# Tuning a minibinder against a Tc1-like transposase domain

The target is a Tc1-like transposase DDE domain-containing protein from Alphaproteobacteria.

Target sequence: MVFLDETWVKTNLAPLRGWGPRGQRLDAQTPHGHWRTLTFIAALRHDRVSAPWVVDGPINGAIFRRYVETVLVPELKPGDVVILDNLGSHKGRAARAAIRAAGAHLLFLPPYSPDLNPIEQLFSKLKHFTRAGEPRTVEATWRRVGHVLDRVAPNECANYLTNSGYASV

Starting minibinder: DELEKFEKLSLEEQEEVLEEVAEAWEENGSGKGKEGPYGYFIFSEKLAKLAFFYVLKRHFPENAPLFDKQMAKVRQ

Folding the sequences together gives this model.
């Protein structure tokens, strides 16, 4: 079972030096910051997080297709079942065909079933620890995400699946 | 409604409906089934959950007791 989802990771990017729209209202001691929303995509297995990818901006069908073809499929094995929410960006024929061509199966979650999606537990941890680091660049945010993912032990992944009903206690 | 019609079926008939619904769920991802001999469509969250666990049971037969337990919980 391979649980695939994306989440937003917000970061307060370091301000660019220069003139603001009003010029005279720039604080010389505190340049303007810019909140940036990054999309994090990953796959959760019973023993690990795999296929992590950060996108600067929102997900769409074309970006999801590229993720599937270039990041996810190389880590799939015949008989894998890829489980994801039933979103329009996930329904592209090319992405579905790429998963099926790897010998894997695609299965959408039932509607209104967040309790059946164990990757949400991972995303809760990720957002908490990434925000605590207060990263100021896209690269720093990606490094922080990587450090958090490295600390996810195999037994944590198994517990996420158990808590969502995919494994026995 | 659809759930009431399903629940009135024998266990054997319920299995046949779930097989048809599960095929549609895996093929289409929305759980919209064709109207079959039993005239059922997935419009219920309960039926969608049953079909989801039914598909998982087919792919992971070693976990069948677990998914049967989940399906029984959904039926309650």
């Amino acid at each position: 079972m391979v649980f695939l989802d994306e989440t937003w990771v917000k970061t307060n990017l370091a301000p660019l030096r220069g003139w603001g729209p009003r010029g005279q209202r720039l604080d010389a001691q505190t340049p303007h910051g810019h909140w940036r929303t990054l999309t994090f995509i990953a796959a959760l297995r019973h023993d690990r997080v795999s296929a992590p990818w950060v996108v600067d901006g929102p997900i769409n069908g074309a970006i999801f297709r590229r993720y599937v073809e270039t990041v996810l499929v190389p880590e799939l094995k015949p008989g894998d079942v890829v489980i994801l929410d039933n979103l329009g960006s996930h329904k592209g024929r090319a992405a579905r065909a790429a998963i099926r061509a790897a010998g894997a199966h695609l299965l959408f979650l039932p509607p209104y079933s967040p309790d059946l999606n164990p990757i949400e537990q991972l995303f809760s941890k990720l957002k908490h620890f990434t925000r605590a680091g207060e990263p100021r660049t896209v690269e720093a945010t990606w490094r922080r995400v990587g450090h958090v993912l490295d600390r996810v032990a195999p037994n944590e992944c198994a517990n996420y699946l158990t808590n969502s009903g995919y494994a026995s206690v | 409604d659809e759930l009431e019609k399903f629940e009135k079926l024998s266990l054997e008939e319920q299995e046949e409906v779930l097989e048809e619904v599960a095929e549609a769920w895996e093929e289409n991802g929305s759980g919209k089934g064709k109207e079959g001999p039993y005239g059922y469509f997935i419009f219920s969250e309960k039926l969608a959950k049953l079909a989801f666990f039914y598909v998982l049971k087919r792919h992971f037969p070693e976990n069948a007791p677990l998914f049967d337990k989940q399906m029984a919980k959904v039926r309650q």

Nothing here was measured in a lab: every structure and every effect on binding is a computed prediction.

## 1. Y40E and L66I

The binder's Y40 sits in a loop with no lasting target contact, while L66 in helix 4 rests against the target's Y166 and A167. The mutant comes out far ahead in the prediction and becomes the best design so far.

I66 keeps both partners and also reaches the target's S168, while E40 stays off the interface. Elsewhere, binder E15 gains a hydrogen bond to target H105, and binder E19 a salt bridge to target R100. Isoleucine may fit this target loop better, but either replacement could be responsible.

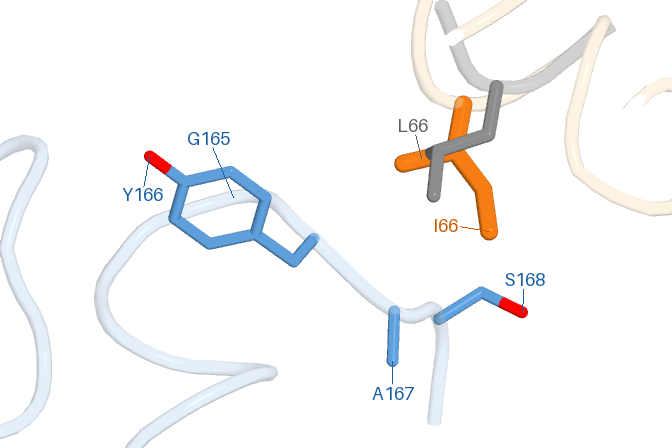
L66I beside target G165, Y166, A167 and S168, with the old side chain gray, the new one orange and target residues blue. These views use one predicted model apiece and draw its polar contacts as dashes; a bond that most other predictions lack is treated as absent in the text.

## 2. E19R and F53W

In binder helix 2, E19 forms salt bridges with the target's R96 and R100 and touches its F108. F53, in helix 3, leans on target L116. Predicted affinity falls, and neither replacement is kept.

The binder shifts and R19 loses touch with the target, although W53 adds a contact with target Y166. A positive charge facing arginines is the likely problem.

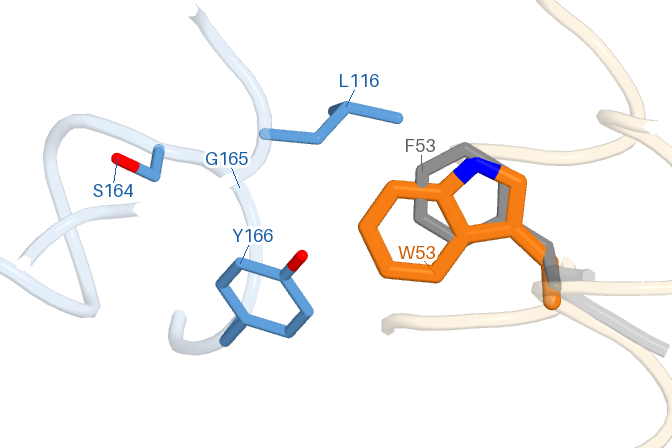
F53W with target L116, S164, G165 and Y166.

## 3. W25Y, K69S and Q70L

The binder's W25, in helix 2, lies against target P111 and Y112. In helix 4, K69 has no regular partner and Q70 hydrogen-bonds to the backbone of target G165. This mutant ranks worse and is dropped.

In the shifted pose, Y25 retains only P111. L70 still touches G165, but its side chain cannot form a hydrogen bond, which may account for part of the loss.

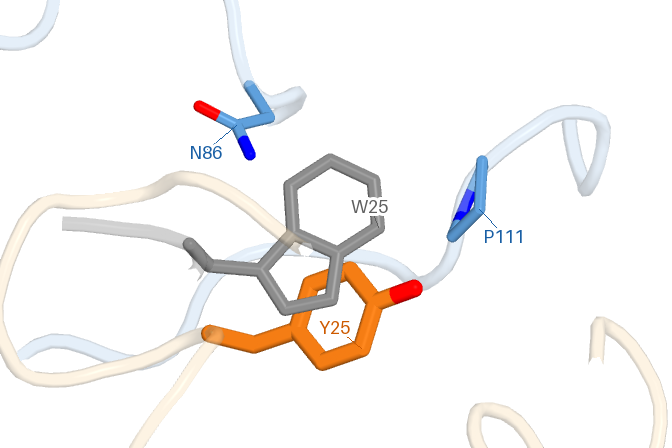
W25Y near target N86 and P111, with the old binder overlaid on the new pose.

## 4. L18V and E23K

Both positions are in binder helix 2, where L18 grazes target L107 and F108 and E23 forms a salt bridge with target R96. Predicted binding is essentially unchanged, so the best design so far stands.

V18 sits more firmly against L107 and F108, while K23 gives up the salt bridge. The effects may cancel, or both may be small.

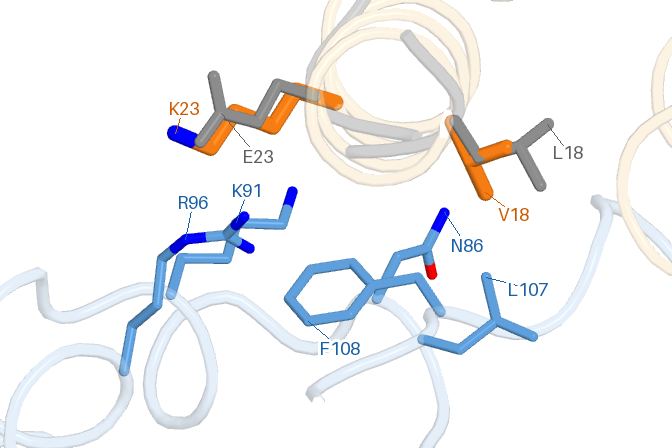
L18V and E23K with target N86, K91, R96, L107 and F108.

## 5. E15T and E45K

E15, in binder helix 2, hydrogen-bonds to target H105, and E45, in helix 3, rests on target Y112. The mutant is predicted to bind more weakly and is set aside.

K45 still meets Y112, but T15 only brushes target L106. Threonine is probably too short to reach the histidine, though the charge reversal at position 45 could also contribute.

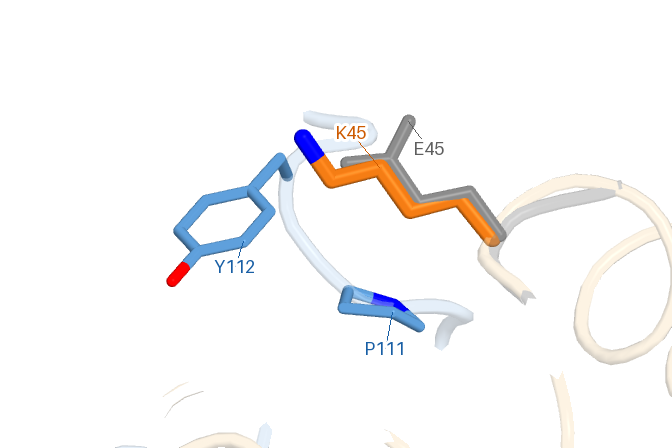
E45K beside target P111 and Y112.

## 6. E23S, F53A and F60Y

The binder's E23 pairs with target R96, F53 covers target L116, and the loop residue F60 lies against target M1 and V81. Together the replacements come out behind in the prediction, and none is carried forward.

The binder moves, and Y60 adds a hydrogen bond to the M1 backbone, but neither S23 nor A53 holds a target contact. Since losing the E23 salt bridge is tolerated in mutant 4, the missing ring at position 53 is a likelier cause.

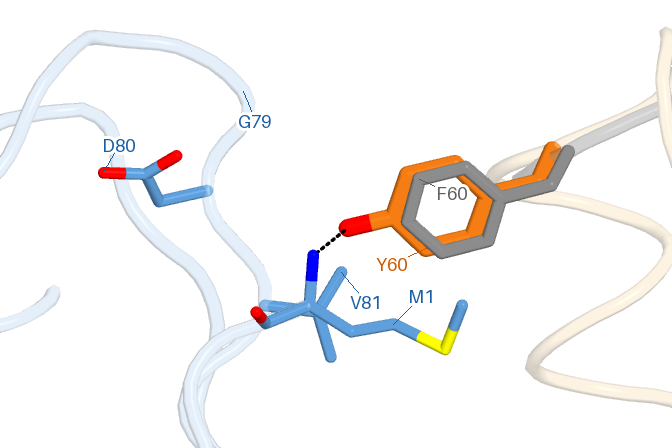
F60Y with target M1, G79, D80 and V81.

## 7. A22P and F52E

A22, in binder helix 2, touches target F108 and makes a backbone hydrogen bond to target N86. F52, in helix 3, nestles among the target's I83, L107, F108, L109, P110 and Y166. Predicted affinity falls sharply, and the mutant is discarded.

The pose changes, leaving E52 skimming F108 and P110 and P22 against target K91. A carboxylate is costly to bury among hydrophobic residues, and proline disrupts helical hydrogen bonding, so both replacements plausibly hurt.

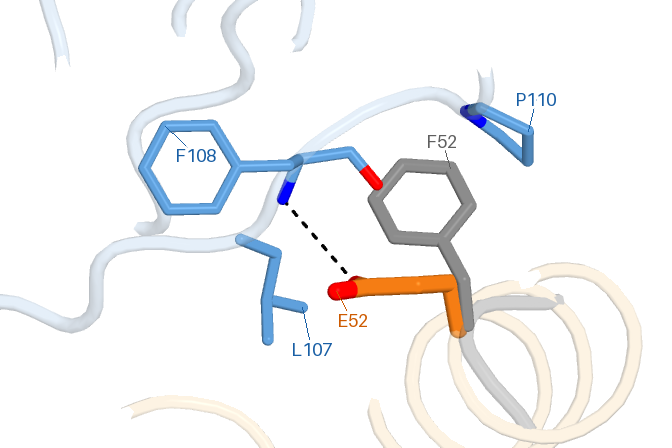
F52E near target L107, F108 and P110, with the old binder overlaid on the new pose.

## 8. E26M, H59R and I66L

E26, in binder helix 2, touches target L87 and forms a salt bridge with target K91. H59, in helix 3, contacts target V81 and H105, and I66 lies along target Y166, A167 and S168. Predicted binding is reduced, so the best design so far stays.

In a shifted pose, M26 meets target P110 and bonds backbone to backbone with target F108. R59 hydrogen-bonds to H105 but leaves V81, and L66 no longer reaches S168. The new bonds apparently do not repay the lost packing and charge pairing.

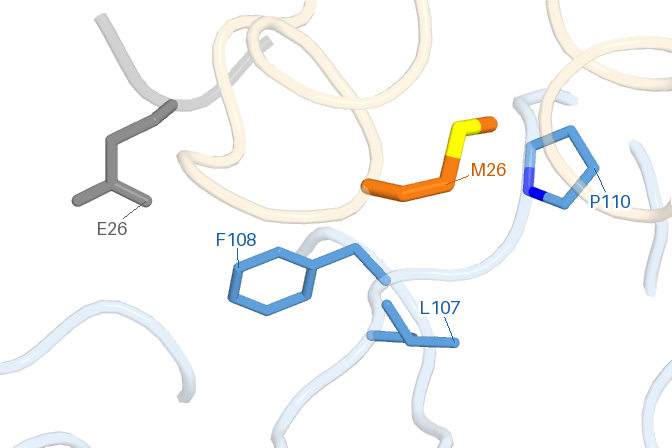
E26M near target L107, F108 and P110, with the old binder overlaid on the new pose.

## 9. E13F and W25Y

In binder helix 2, E13 makes no consistent target contact, while W25 rests on target P111 and Y112. The mutant is predicted to bind more tightly and is now the best design so far.

Y25 keeps the same partners, F13 stays clear of the target, and binder E23 loses its salt bridge to target R96. These contacts do not explain the gain. The result does suggest that W25Y was not the main liability in mutant 3.

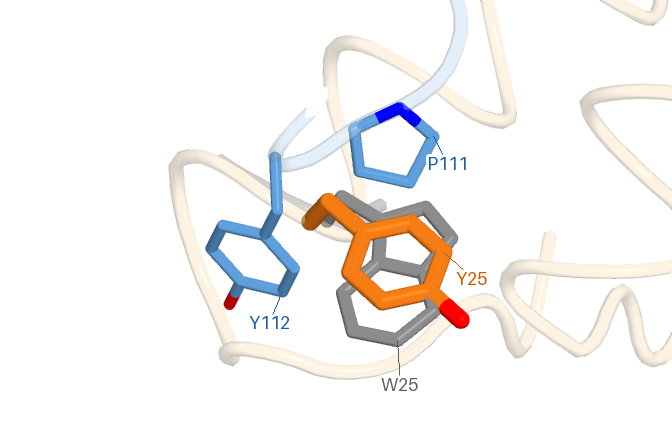
W25Y against target P111 and Y112.

## 10. E23A, L47E and F52Y

At this stage, neither the binder's E23 nor L47, in helix 3, has a stable partner. F52 occupies the hydrophobic patch around target I83, L107 and Y166. Predicted affinity rises, and all three replacements join the best design so far.

Y52 preserves the phenylalanine's contacts, adds target L116 and hydrogen-bonds to Y166. Binder N63 also gains a bond to the Y166 backbone, and binder A48 meets target P111. Since A23 only grazes target N86 and E47 remains free, the tyrosine is the most plausible contributor, though it is not tested alone.

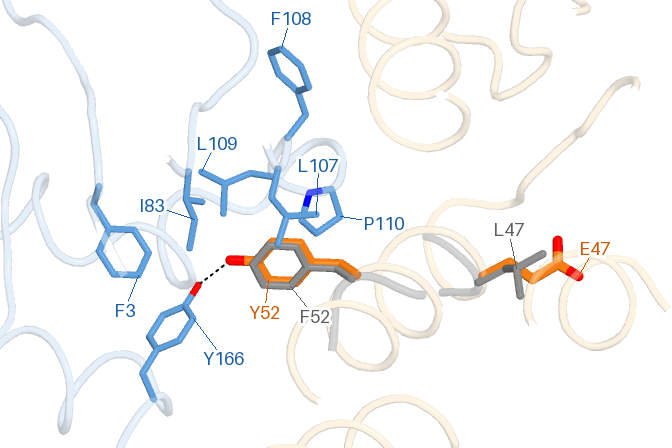
F52Y and L47E with target F3, I83, L107 through P110, and Y166.

## 11. K49Q and H59N

Along binder helix 3, K49 lies against target P110, and H59 against target V81 and H105. The pair ranks worse and is not kept.

Q49 holds on to P110 and adds a hydrogen bond to target S113. However, N59 loses H105, and binder N63 loses its bond to target Y166. Histidine may suit position 59 because its ring spans V81 and H105, which neither asparagine nor the earlier arginine manages.

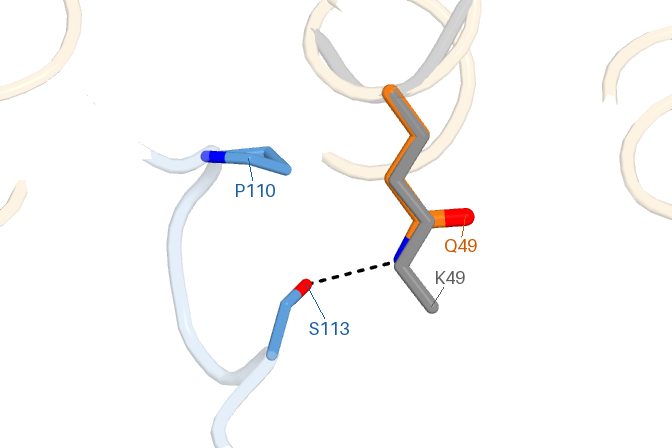
K49Q with target P110 and S113.

## 12. A22L and Y52S

The binder's A22 sits against target F108, while Y52 fills the hydrophobic patch and bonds to target Y166. This mutant comes out far behind in the prediction and is dropped.

S52 reaches only target P110, and the binder shifts, losing its hold on target Y112. Serine probably leaves much of the patch unfilled. L22 still touches F108, but its bulk may help displace the binder.

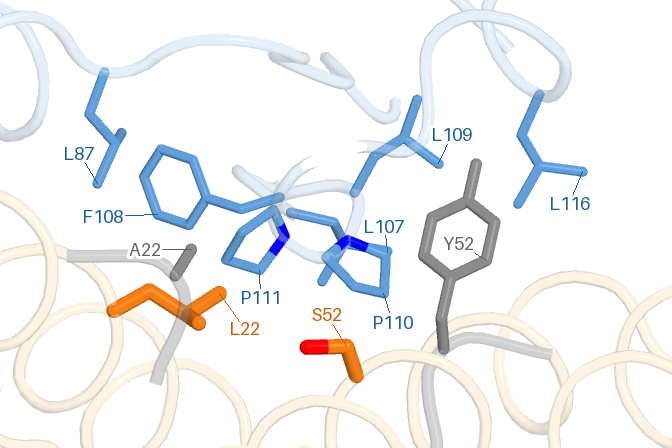
Y52S and A22L with target L87, L107 through P111, and L116.

## 13. A48R and F60L

A48, in binder helix 3, touches target P111, and F60 covers target M1 and V81. Predicted binding is greatly reduced, leaving the best design so far in place.

R48 hydrogen-bonds to the backbone of target F108 and L109, while L60 keeps only M1. Binder E15 and E45 lose target H105 and Y112, respectively. Accommodating a long arginine may disturb the surrounding fit, and leucine appears to cover less surface than the ring did.

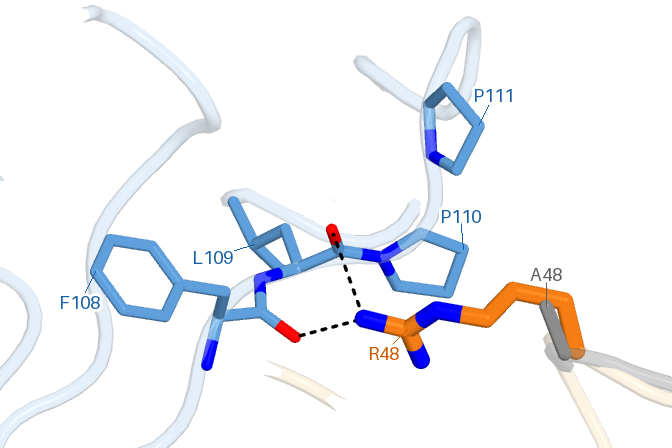
A48R beside target F108, L109, P110 and P111.

## 14. A22G and F53L

The methyl group of binder A22 lies by target F108, and the ring of F53 by target L116. With both trimmed, predicted affinity falls, and the mutant is set aside.

G22 has only glancing contact with target N86 and K91, and L53 no longer holds L116. Each replacement removes a hydrophobic contact, which likely explains the decline, and glycine may also loosen the helix.

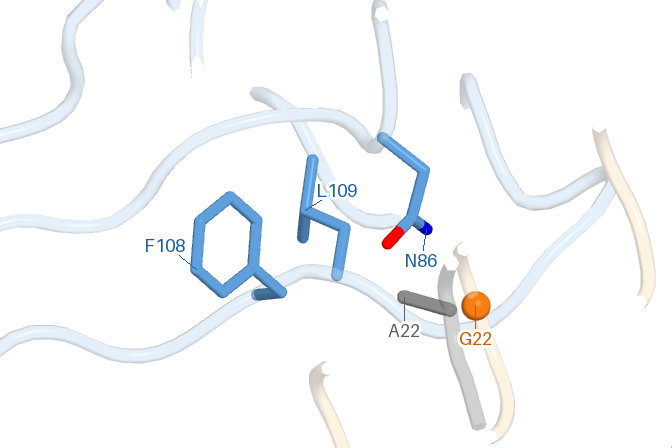
A22G near target N86, F108 and L109.

## 15. E15I, E19Q and Y52L

The binder's E15 bonds to target H105, E19 pairs with target R96 and R100, and Y52 spans the hydrophobic patch. The mutant ranks far worse and goes no further.

I15 touches H105 without a hydrogen bond, and Q19 trades its salt bridges for a bond to the backbone of target L106. L52 contacts only target L107. This suggests that position 52 needs an aromatic ring's size and shape as well as hydrophobicity, although the lost glutamates may share the blame.

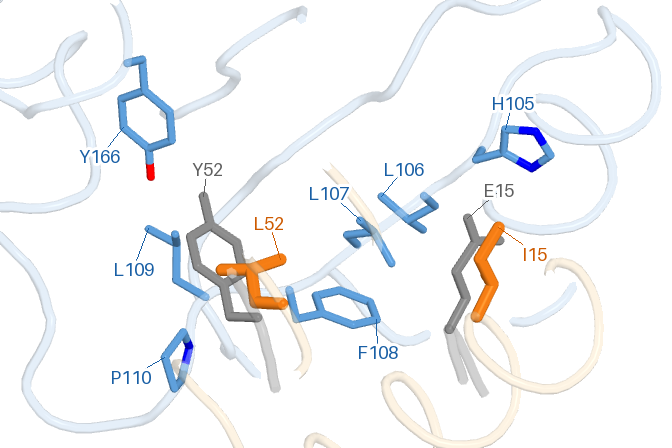
Y52L and E15I with target H105 through P110 and Y166.

## 16. E15R and A22D

These replacements change two residues of binder helix 2: E15, the partner of target H105, and A22, the neighbor of target F108. The result is predicted to bind much more weakly and is discarded.

R15 stays beside H105 but loses the hydrogen bond, and D22 contacts target N86 instead of F108. Aspartate is probably a poor match for that aromatic surface, and arginine cannot accept a hydrogen bond as glutamate does.

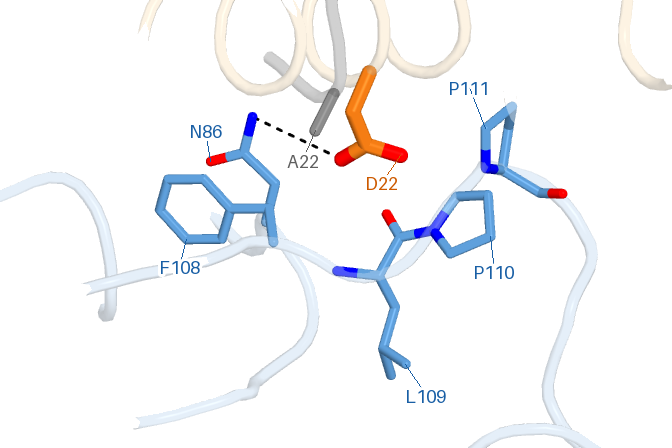
A22D with target N86 and F108 through P111.

## 17. A22P and E45N

Binder A22 rests on target F108, and binder E45 on target Y112. Predicted affinity falls steeply, so neither replacement is adopted.

P22 exchanges F108 for target N86, N45 only skims target P111 and Y112, and binder A48 loses P111. Proline may distort helix 2, consistent with mutant 7, but weaker packing at position 45 could matter too.

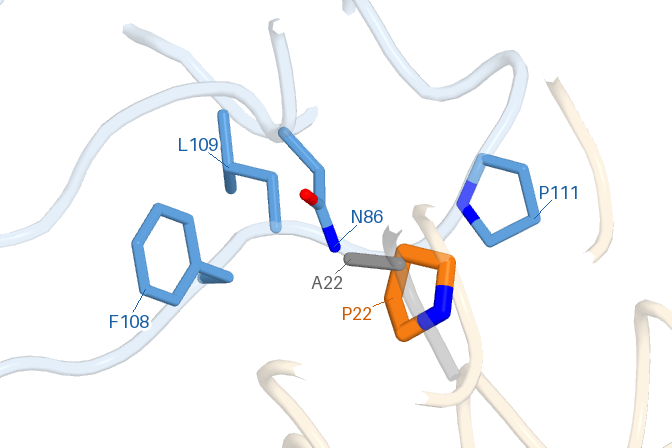
A22P near target N86, F108, L109 and P111.

## What this target wants from a binder

The best design overall is mutant 10, which carries E13F, E23A, W25Y, Y40E, L47E, F52Y and L66I. It ranks far better than the starting design, and its interface is predicted with confidence.

Final sequence: DELEKFEKLSLEFQEEVLEEVAAAYEENGSGKGKEGPYGEFIFSEKEAKLAYFYVLKRHFPENAPIFDKQMAKVRQ

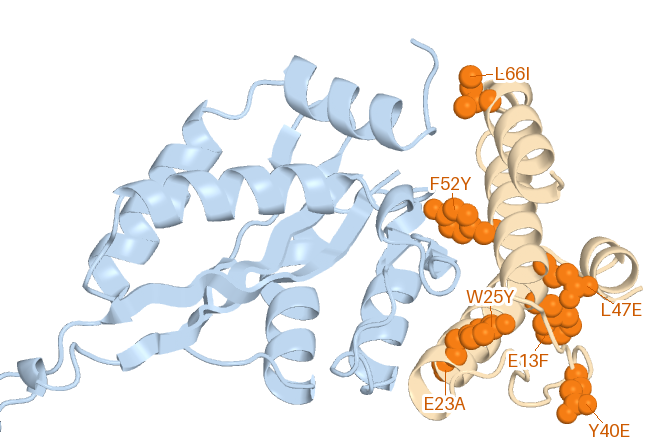
The final complex, with the target pale blue, the binder pale orange and side chains that differ from the start shown as orange spheres.

Every mutant combines replacements, so preferences at single positions are inferences. Most clearly, the predictions favor an aromatic ring at binder position 52, set among target I83, L107 through P110, and Y166. Tyrosine offers both that packing and a hydrogen bond, whereas mutants with glutamate, serine or leucine there all rank far worse.

Around this core, they favor binder F53 on target L116, H59 across target V81 and H105, and F60 over target M1 and V81. They also favor an aromatic residue at position 25 against target P111 and Y112, and isoleucine at 66 along target Y166 through S168. Alanine suits positions 22 and 48, where the helices approach target F108 and P111. On the polar side, glutamates at binder positions 15 and 19 complement target H105, R96 and R100.

The predictions argue against a positive charge facing those arginines, against shrinking the interface phenylalanines, and against proline, glycine, bulk or negative charge at position 22. They also discourage trading packing for polar contacts: several mutants gain a hydrogen bond, lose hydrophobic contact and come out behind.